The target was a thioesterase domain-containing protein from Pseudomonadota, possibly a single domain of a larger chain.

Target sequence: MPDEAAPAAPPGFVYVARAPFVNHVGPLFQAEHDAPGSMTLGIRVDTIHTNTMGFMHGGMIATVCDSAMARAAVFLLQRRTVTLRMALEYFDPVKKGDWLTARGRLVDQDGEVAHTECLVKVGDTLCARGTGVFRLLRKV

Starting binder: MSEEERVRRVLEEAKVLAREAVRTGDLEKMGNQMNRAFEKYDIDYLMSPKLAVEGGKLVNEFAAAQ

The site took in the target's N-terminal loop, a strand carrying Phe13 to Tyr15, a short helix bearing Asn23 and His24, and the helix and loop from Arg71 to Arg80. The 66-residue minibinder engaged it mainly through its second and third helices. All structures and outcomes here were computed, and none was tested experimentally. Each trial was compared with the baseline, the best design up to that point.

With Gly25Met/Glu28Ser/Asn60Leu in place in trial 1, the binder was predicted to underperform the baseline. The variant could not be placed reliably on the target. The binder's Glu28 had hydrogen-bonded to target His24, and its Asn60 to the backbone of target Phe13. Serine may have been too short for the first job, and a leucine side chain cannot do the second. Loop residue Gly25 had only grazed the target.

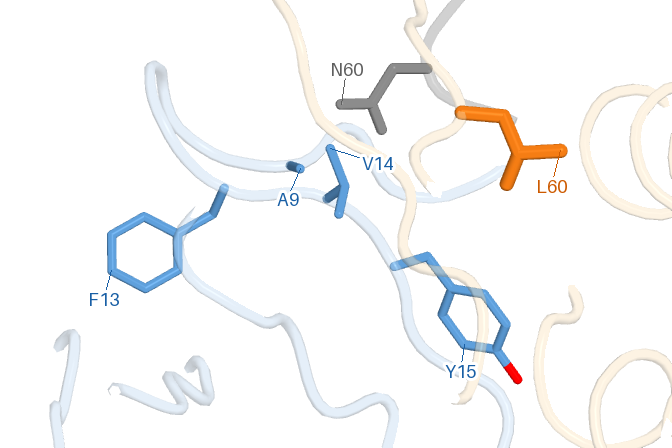
Asn60Leu overlaid on the baseline pose near target Phe13 and Val14, with the old side chain gray, the new one orange and target residues blue. In every panel, a dashed line is a polar contact in that particular model; the text goes by what most predictions agree on, which may be fewer bonds.

In trial 2, Asp44Glu/Met47Thr/Val53Trp likely made a looser binder, according to the model. Binder Asp44 had formed a salt bridge with target Arg80, while Met47 lay against target Gln78 and Arg79. Glutamate kept the charge, but threonine offered less surface, and tryptophan added bulk at a marginal contact. No dependable pose distinguished these possibilities.

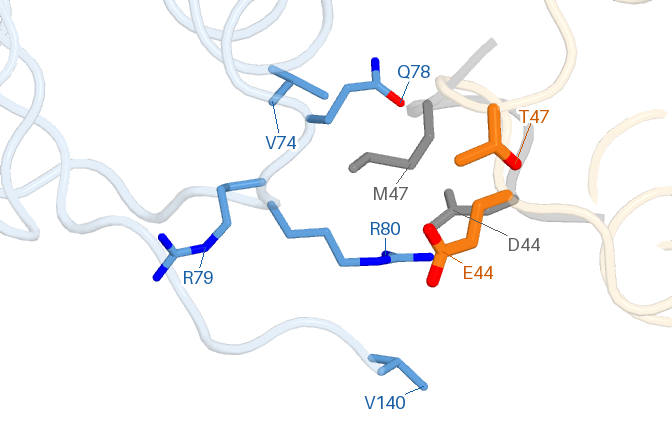
Met47Thr and Asp44Glu overlaid on the baseline pose near target Gln78, Arg79 and Arg80.

In trial 3, Glu28Lys/Leu46Val was predicted to weaken binding. The pose was uncertain, but lysine cannot accept a hydrogen bond as glutamate can, and so may have been a poor partner for target His24. Binder Leu46 had merely brushed target Val74, Phe75 and their neighbors.

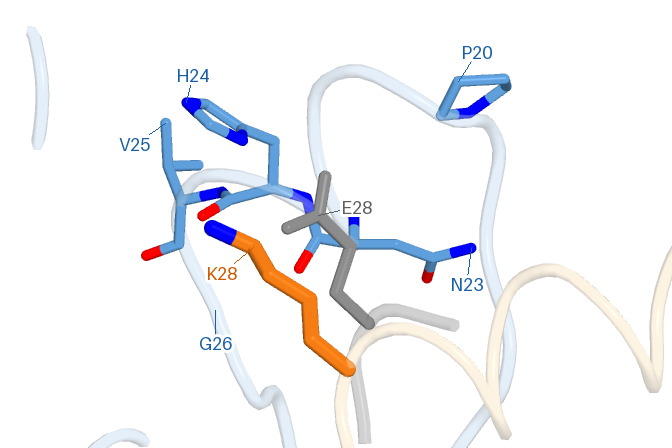
Glu28Lys overlaid on the baseline pose near target Asn23 and His24.

The binder with Val22Glu/Asp44Arg/Lys57Met, trial 4, was expected to bind less avidly than the baseline. Binder Asp44 and Lys57 had paired with target Arg80 and Glu32. Reversing one charge and removing the other plausibly cost both salt bridges, though no clear pose confirmed it. Val22, in the first helix, had been peripheral.

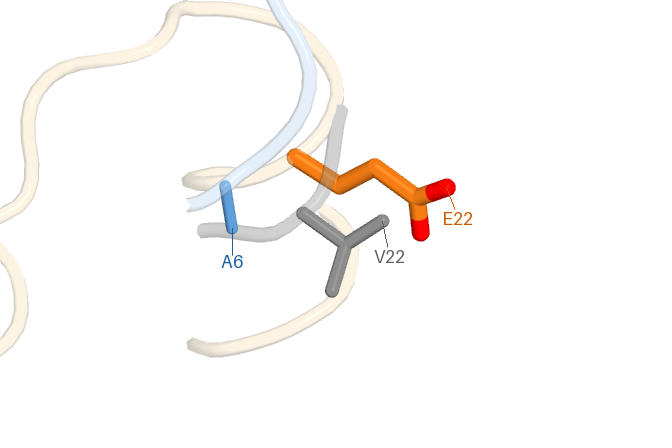
Val22Glu overlaid on the baseline pose near target Ala6.

In trial 5, Met47Leu/Gly56Val reduced predicted binding, leaving the placement unresolved. Leucine is branched and might have fitted target Gln78 and Arg79 less well than flexible methionine. Binder Gly56 sat beside target Val14 and Tyr15, where valine may have lacked room.

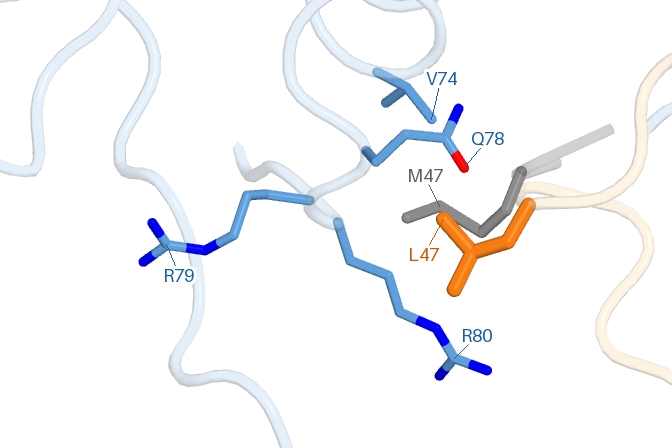
Met47Leu near target Val74, Gln78, Arg79 and Arg80.

With Val22Gly/Asn32Lys/Gly56Val in trial 6, the binder appeared in the model to fall short of the baseline. No trustworthy pose emerged. Besides repeating the valine at 56, this variant replaced the amide that had hydrogen-bonded to target Asn23, and glycine could have destabilized the binder's first helix.

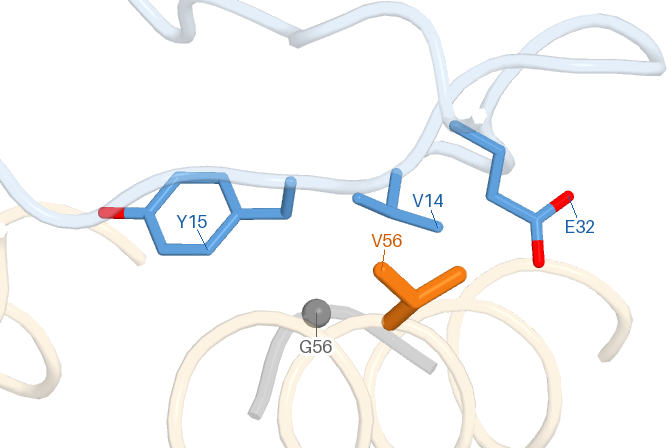
Gly56Val overlaid on the baseline pose near target Val14 and Tyr15.

Trial 7, Val22Ile/Tyr45Lys/Ala52Asp, likely loosened binding in the prediction. Binder Tyr45 had rested on target Ala17 and hydrogen-bonded to its backbone. Lysine removed that ring, while aspartate put a charge near target Tyr15 and Phe75, where shedding water could be costly. Without a settled pose, the cause remained open.

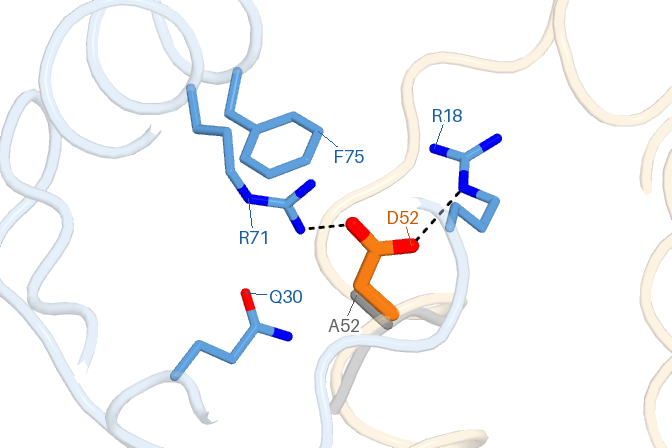
Ala52Asp near target Arg18, Gln30, Arg71 and Phe75.

In trial 8, Ala52Asn/Asn60Ala was computed to weaken binding, and the binder's position was ambiguous. Alanine at 60 had no side-chain group to bond with the backbone of target Phe13, and asparagine at 52 may have crowded a spot suited to something small.

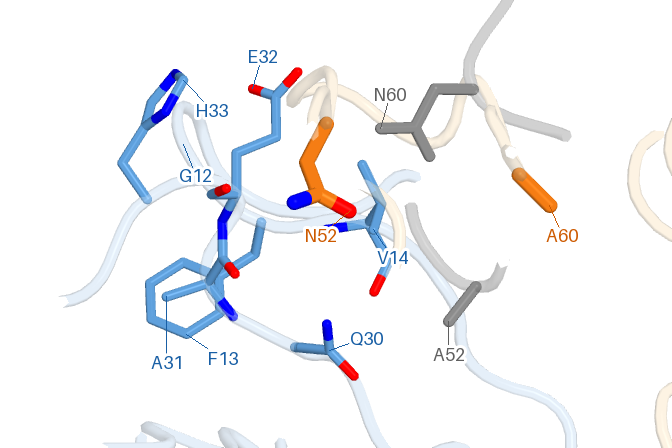
Asn60Ala and Ala52Asn overlaid on the baseline pose near target Phe13, Val14 and Gln30.

The binder with Asn32Asp/Asn60Ser/Ala63Leu, trial 9, was expected to hold the target less avidly. Both replaced amides had made hydrogen bonds, to target Asn23 and the Phe13 backbone respectively. Aspartate lacks the amide's donor and serine its reach, but these were inferences without a reliable pose. Binder Ala63 had scarcely met target Ala6.

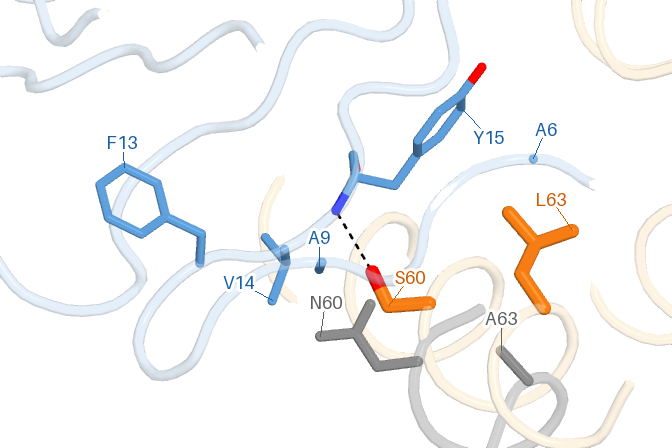
Asn60Ser and Ala63Leu near target Ala6, Phe13 and Val14.

In trial 10, Asn35Tyr/Asn60Gln greatly boosted predicted binding, and the variant became the baseline. Binder position 35 exchanged a hydrogen bond to the backbone of target Arg18 for packing against Ala19 and Pro20, a nonpolar surface suited to an aromatic ring. Gln60 preserved the contacts with target Phe13 and Val14. That pointed toward the tyrosine, although it was never tested alone.

The pose also shifted. The binder's Gly31 backbone bonded to target Asn23, its Met34 settled on Ala17, and its Tyr45 packed on Arg80. The Asp44 salt bridge disappeared, as did the hydrogen bonds from binder Tyr45 and Met47, so these were apparently dispensable in the new arrangement.

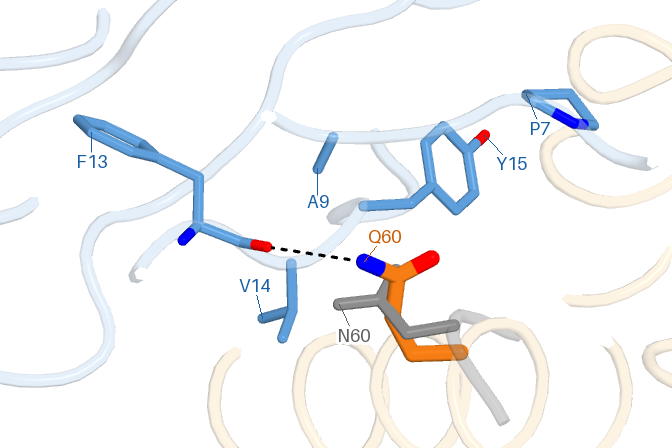
Asn60Gln near target Phe13, Val14 and Tyr15.

With Ala21Val/Glu28Asp/Ala52Val in trial 11, the binder was predicted to fall far below the baseline. It had no well-defined pose. Aspartate retained the charge at 28 but perhaps could not reach target His24. Binder Ala52 had by now packed on target Ala17, where valine might have been too bulky, whereas Ala21 had only skimmed target Pro7.

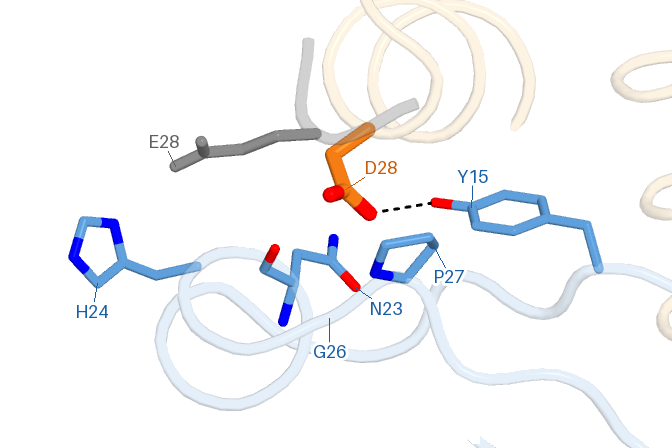
Glu28Asp near target Asn23 and His24.

In trial 12, Tyr45Ala/Pro49Met/Gln60Asn likely made a tighter binder, by the model's estimate, and all three mutations were carried forward. Binder Pro49 had packed only on target Phe75. Methionine spread across Arg71, Val74 and Phe75, as a long, flexible hydrophobic chain can, and its backbone bonded to Arg71. Ala45 still touched target Arg80, and the restored Asn60 bonded to the backbones of both Ala9 and Phe13. Binder Lys50 gained a hydrogen bond to target Gln78 and Ala52 reached Val16, while Leu46 left Arg79. No mutation could claim the gain alone.

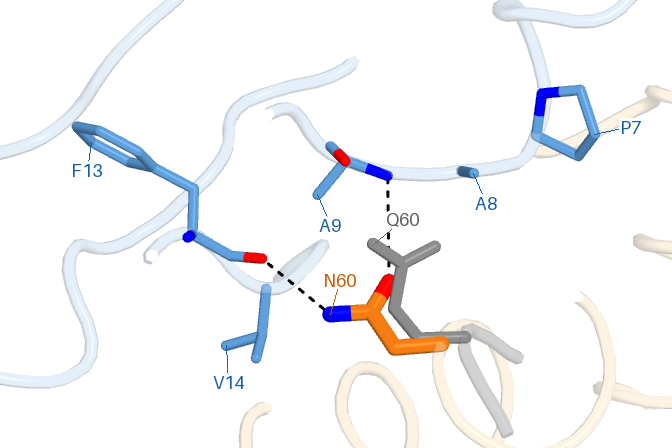
Gln60Asn near target Ala9, Phe13 and Val14.

In trial 13, Glu28Lys/Tyr35Asp/Gly56Ala was predicted to weaken binding sharply. No credible pose was found. Probable liabilities were the charge reversal beside target His24 and a carboxylate replacing the ring on target Ala19 and Pro20. The added methyl at 56 could not be judged separately.

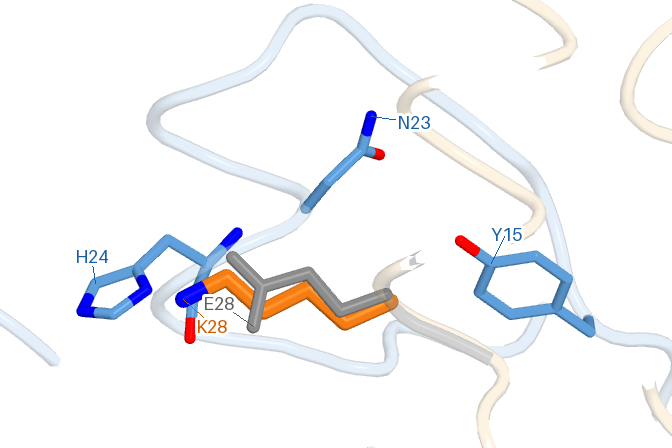
Glu28Lys overlaid on the baseline pose near target Asn23 and His24.

The binder with Leu46Tyr/Asn60Val, trial 14, was expected to bind far less avidly. Position 46 traded packing on target Gln78 for a backbone hydrogen bond to Arg71, while Val60, unable to replace the amide, made no lasting contact. In the shifted pose, binder Leu27, Ala45 and Met49 lost their packing on target Phe29, Arg80 and Arg71, respectively. A recovered Asp44 salt bridge and new packing by binder Asn32 and Gln66 evidently did not compensate.

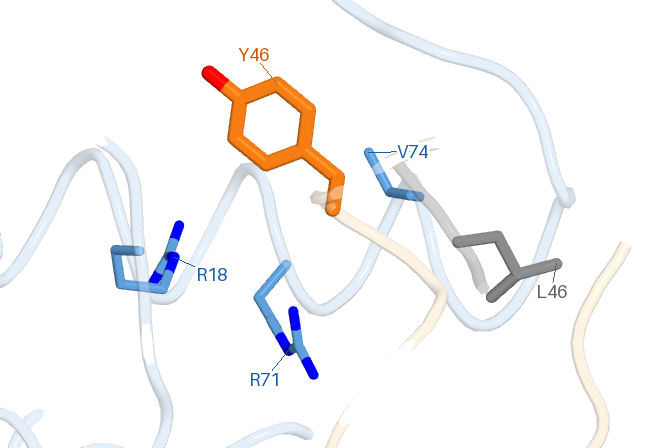
Leu46Tyr near target Arg18, Arg71 and Val74, with the old binder overlaid on the new pose.

In trial 15, Tyr35Asn/Asn60Arg greatly reduced predicted binding, with no convincing placement. Asparagine gave up the ring that had covered target Ala19 and Pro20. Arginine can donate hydrogen bonds, but was perhaps too long to fit between the backbones of target Ala9 and Phe13.

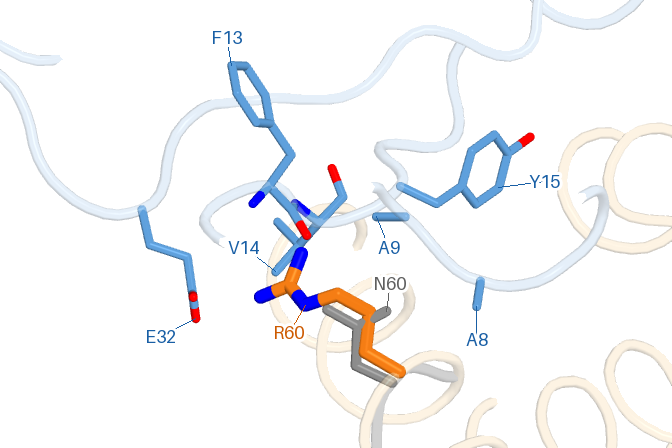
Asn60Arg overlaid on the baseline pose near target Ala9, Phe13 and Val14.

With Leu27Tyr/Ala45Gln in trial 16, the binder appeared to match the baseline in predicted binding, and neither mutation was kept. Tyr27 retained leucine's packing on target Pro7, Tyr15, Pro27 and Phe29, adding hydrogen bonds to the Pro7 and Ala8 backbones. Gln45 stayed on target Arg80 and bonded to the Thr81 backbone. Binder Leu46 also gained packing on target Val74, and Gly56 a backbone bond with Tyr15. The contacts did not explain why these additions brought no advantage.

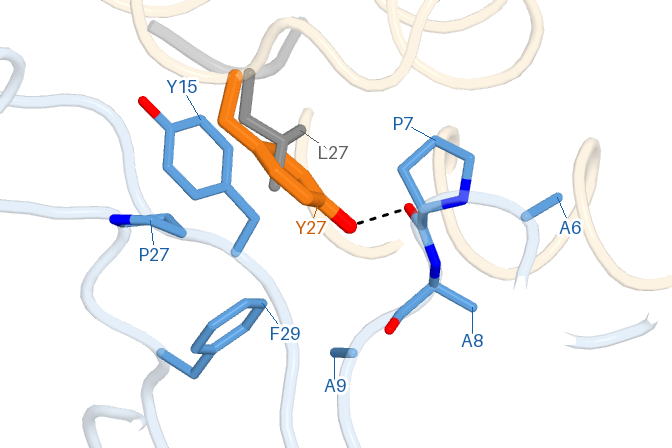
Leu27Tyr near target Pro7, Ala8, Tyr15, Pro27 and Phe29.

The best design was that of trial 12, differing from the start by Asn35Tyr/Tyr45Ala/Pro49Met. It had a confidently modelled interface and was predicted to bind far better than the starting binder.

Final binder: MSEEERVRRVLEEAKVLAREAVRTGDLEKMGNQMYRAFEKYDIDALMSMKLAVEGGKLVNEFAAAQ

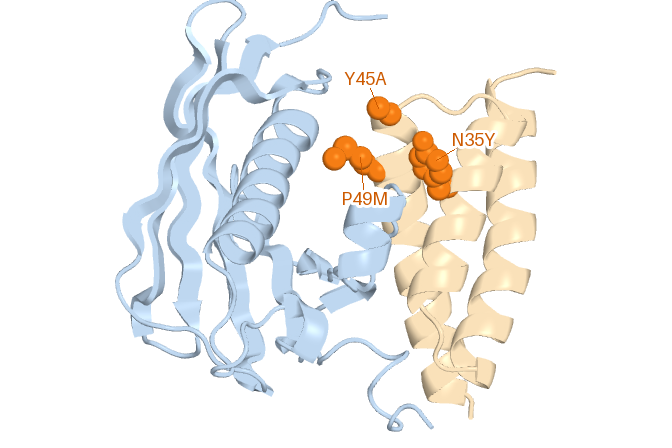
The final complex, with the target pale blue, the binder pale orange and side chains that differ from the start as orange spheres.

The predictions favored nonpolar packing at several binder positions: leucine or tyrosine at 27 against target Tyr15 and its neighbors, methionines at 30 and 34 on Tyr15 and Ala17, tyrosine at 35 on Ala19 and Pro20, and methionine at 49 across Arg71, Val74 and Phe75. They also favored polar partners, with Glu28 for target His24, Asn32 for Asn23, Lys50 for Gln78, and asparagine or glutamine at 60 for the Phe13 backbone. Position 45 accepted tyrosine, alanine or glutamine beside target Arg80.

The predictions argued against shortening or reversing the charge of Glu28, removing the ring at 35 or the amide at 60, and enlarging Ala52 or Gly56. Each of these changes came with other mutations, so they remained tentative cautions.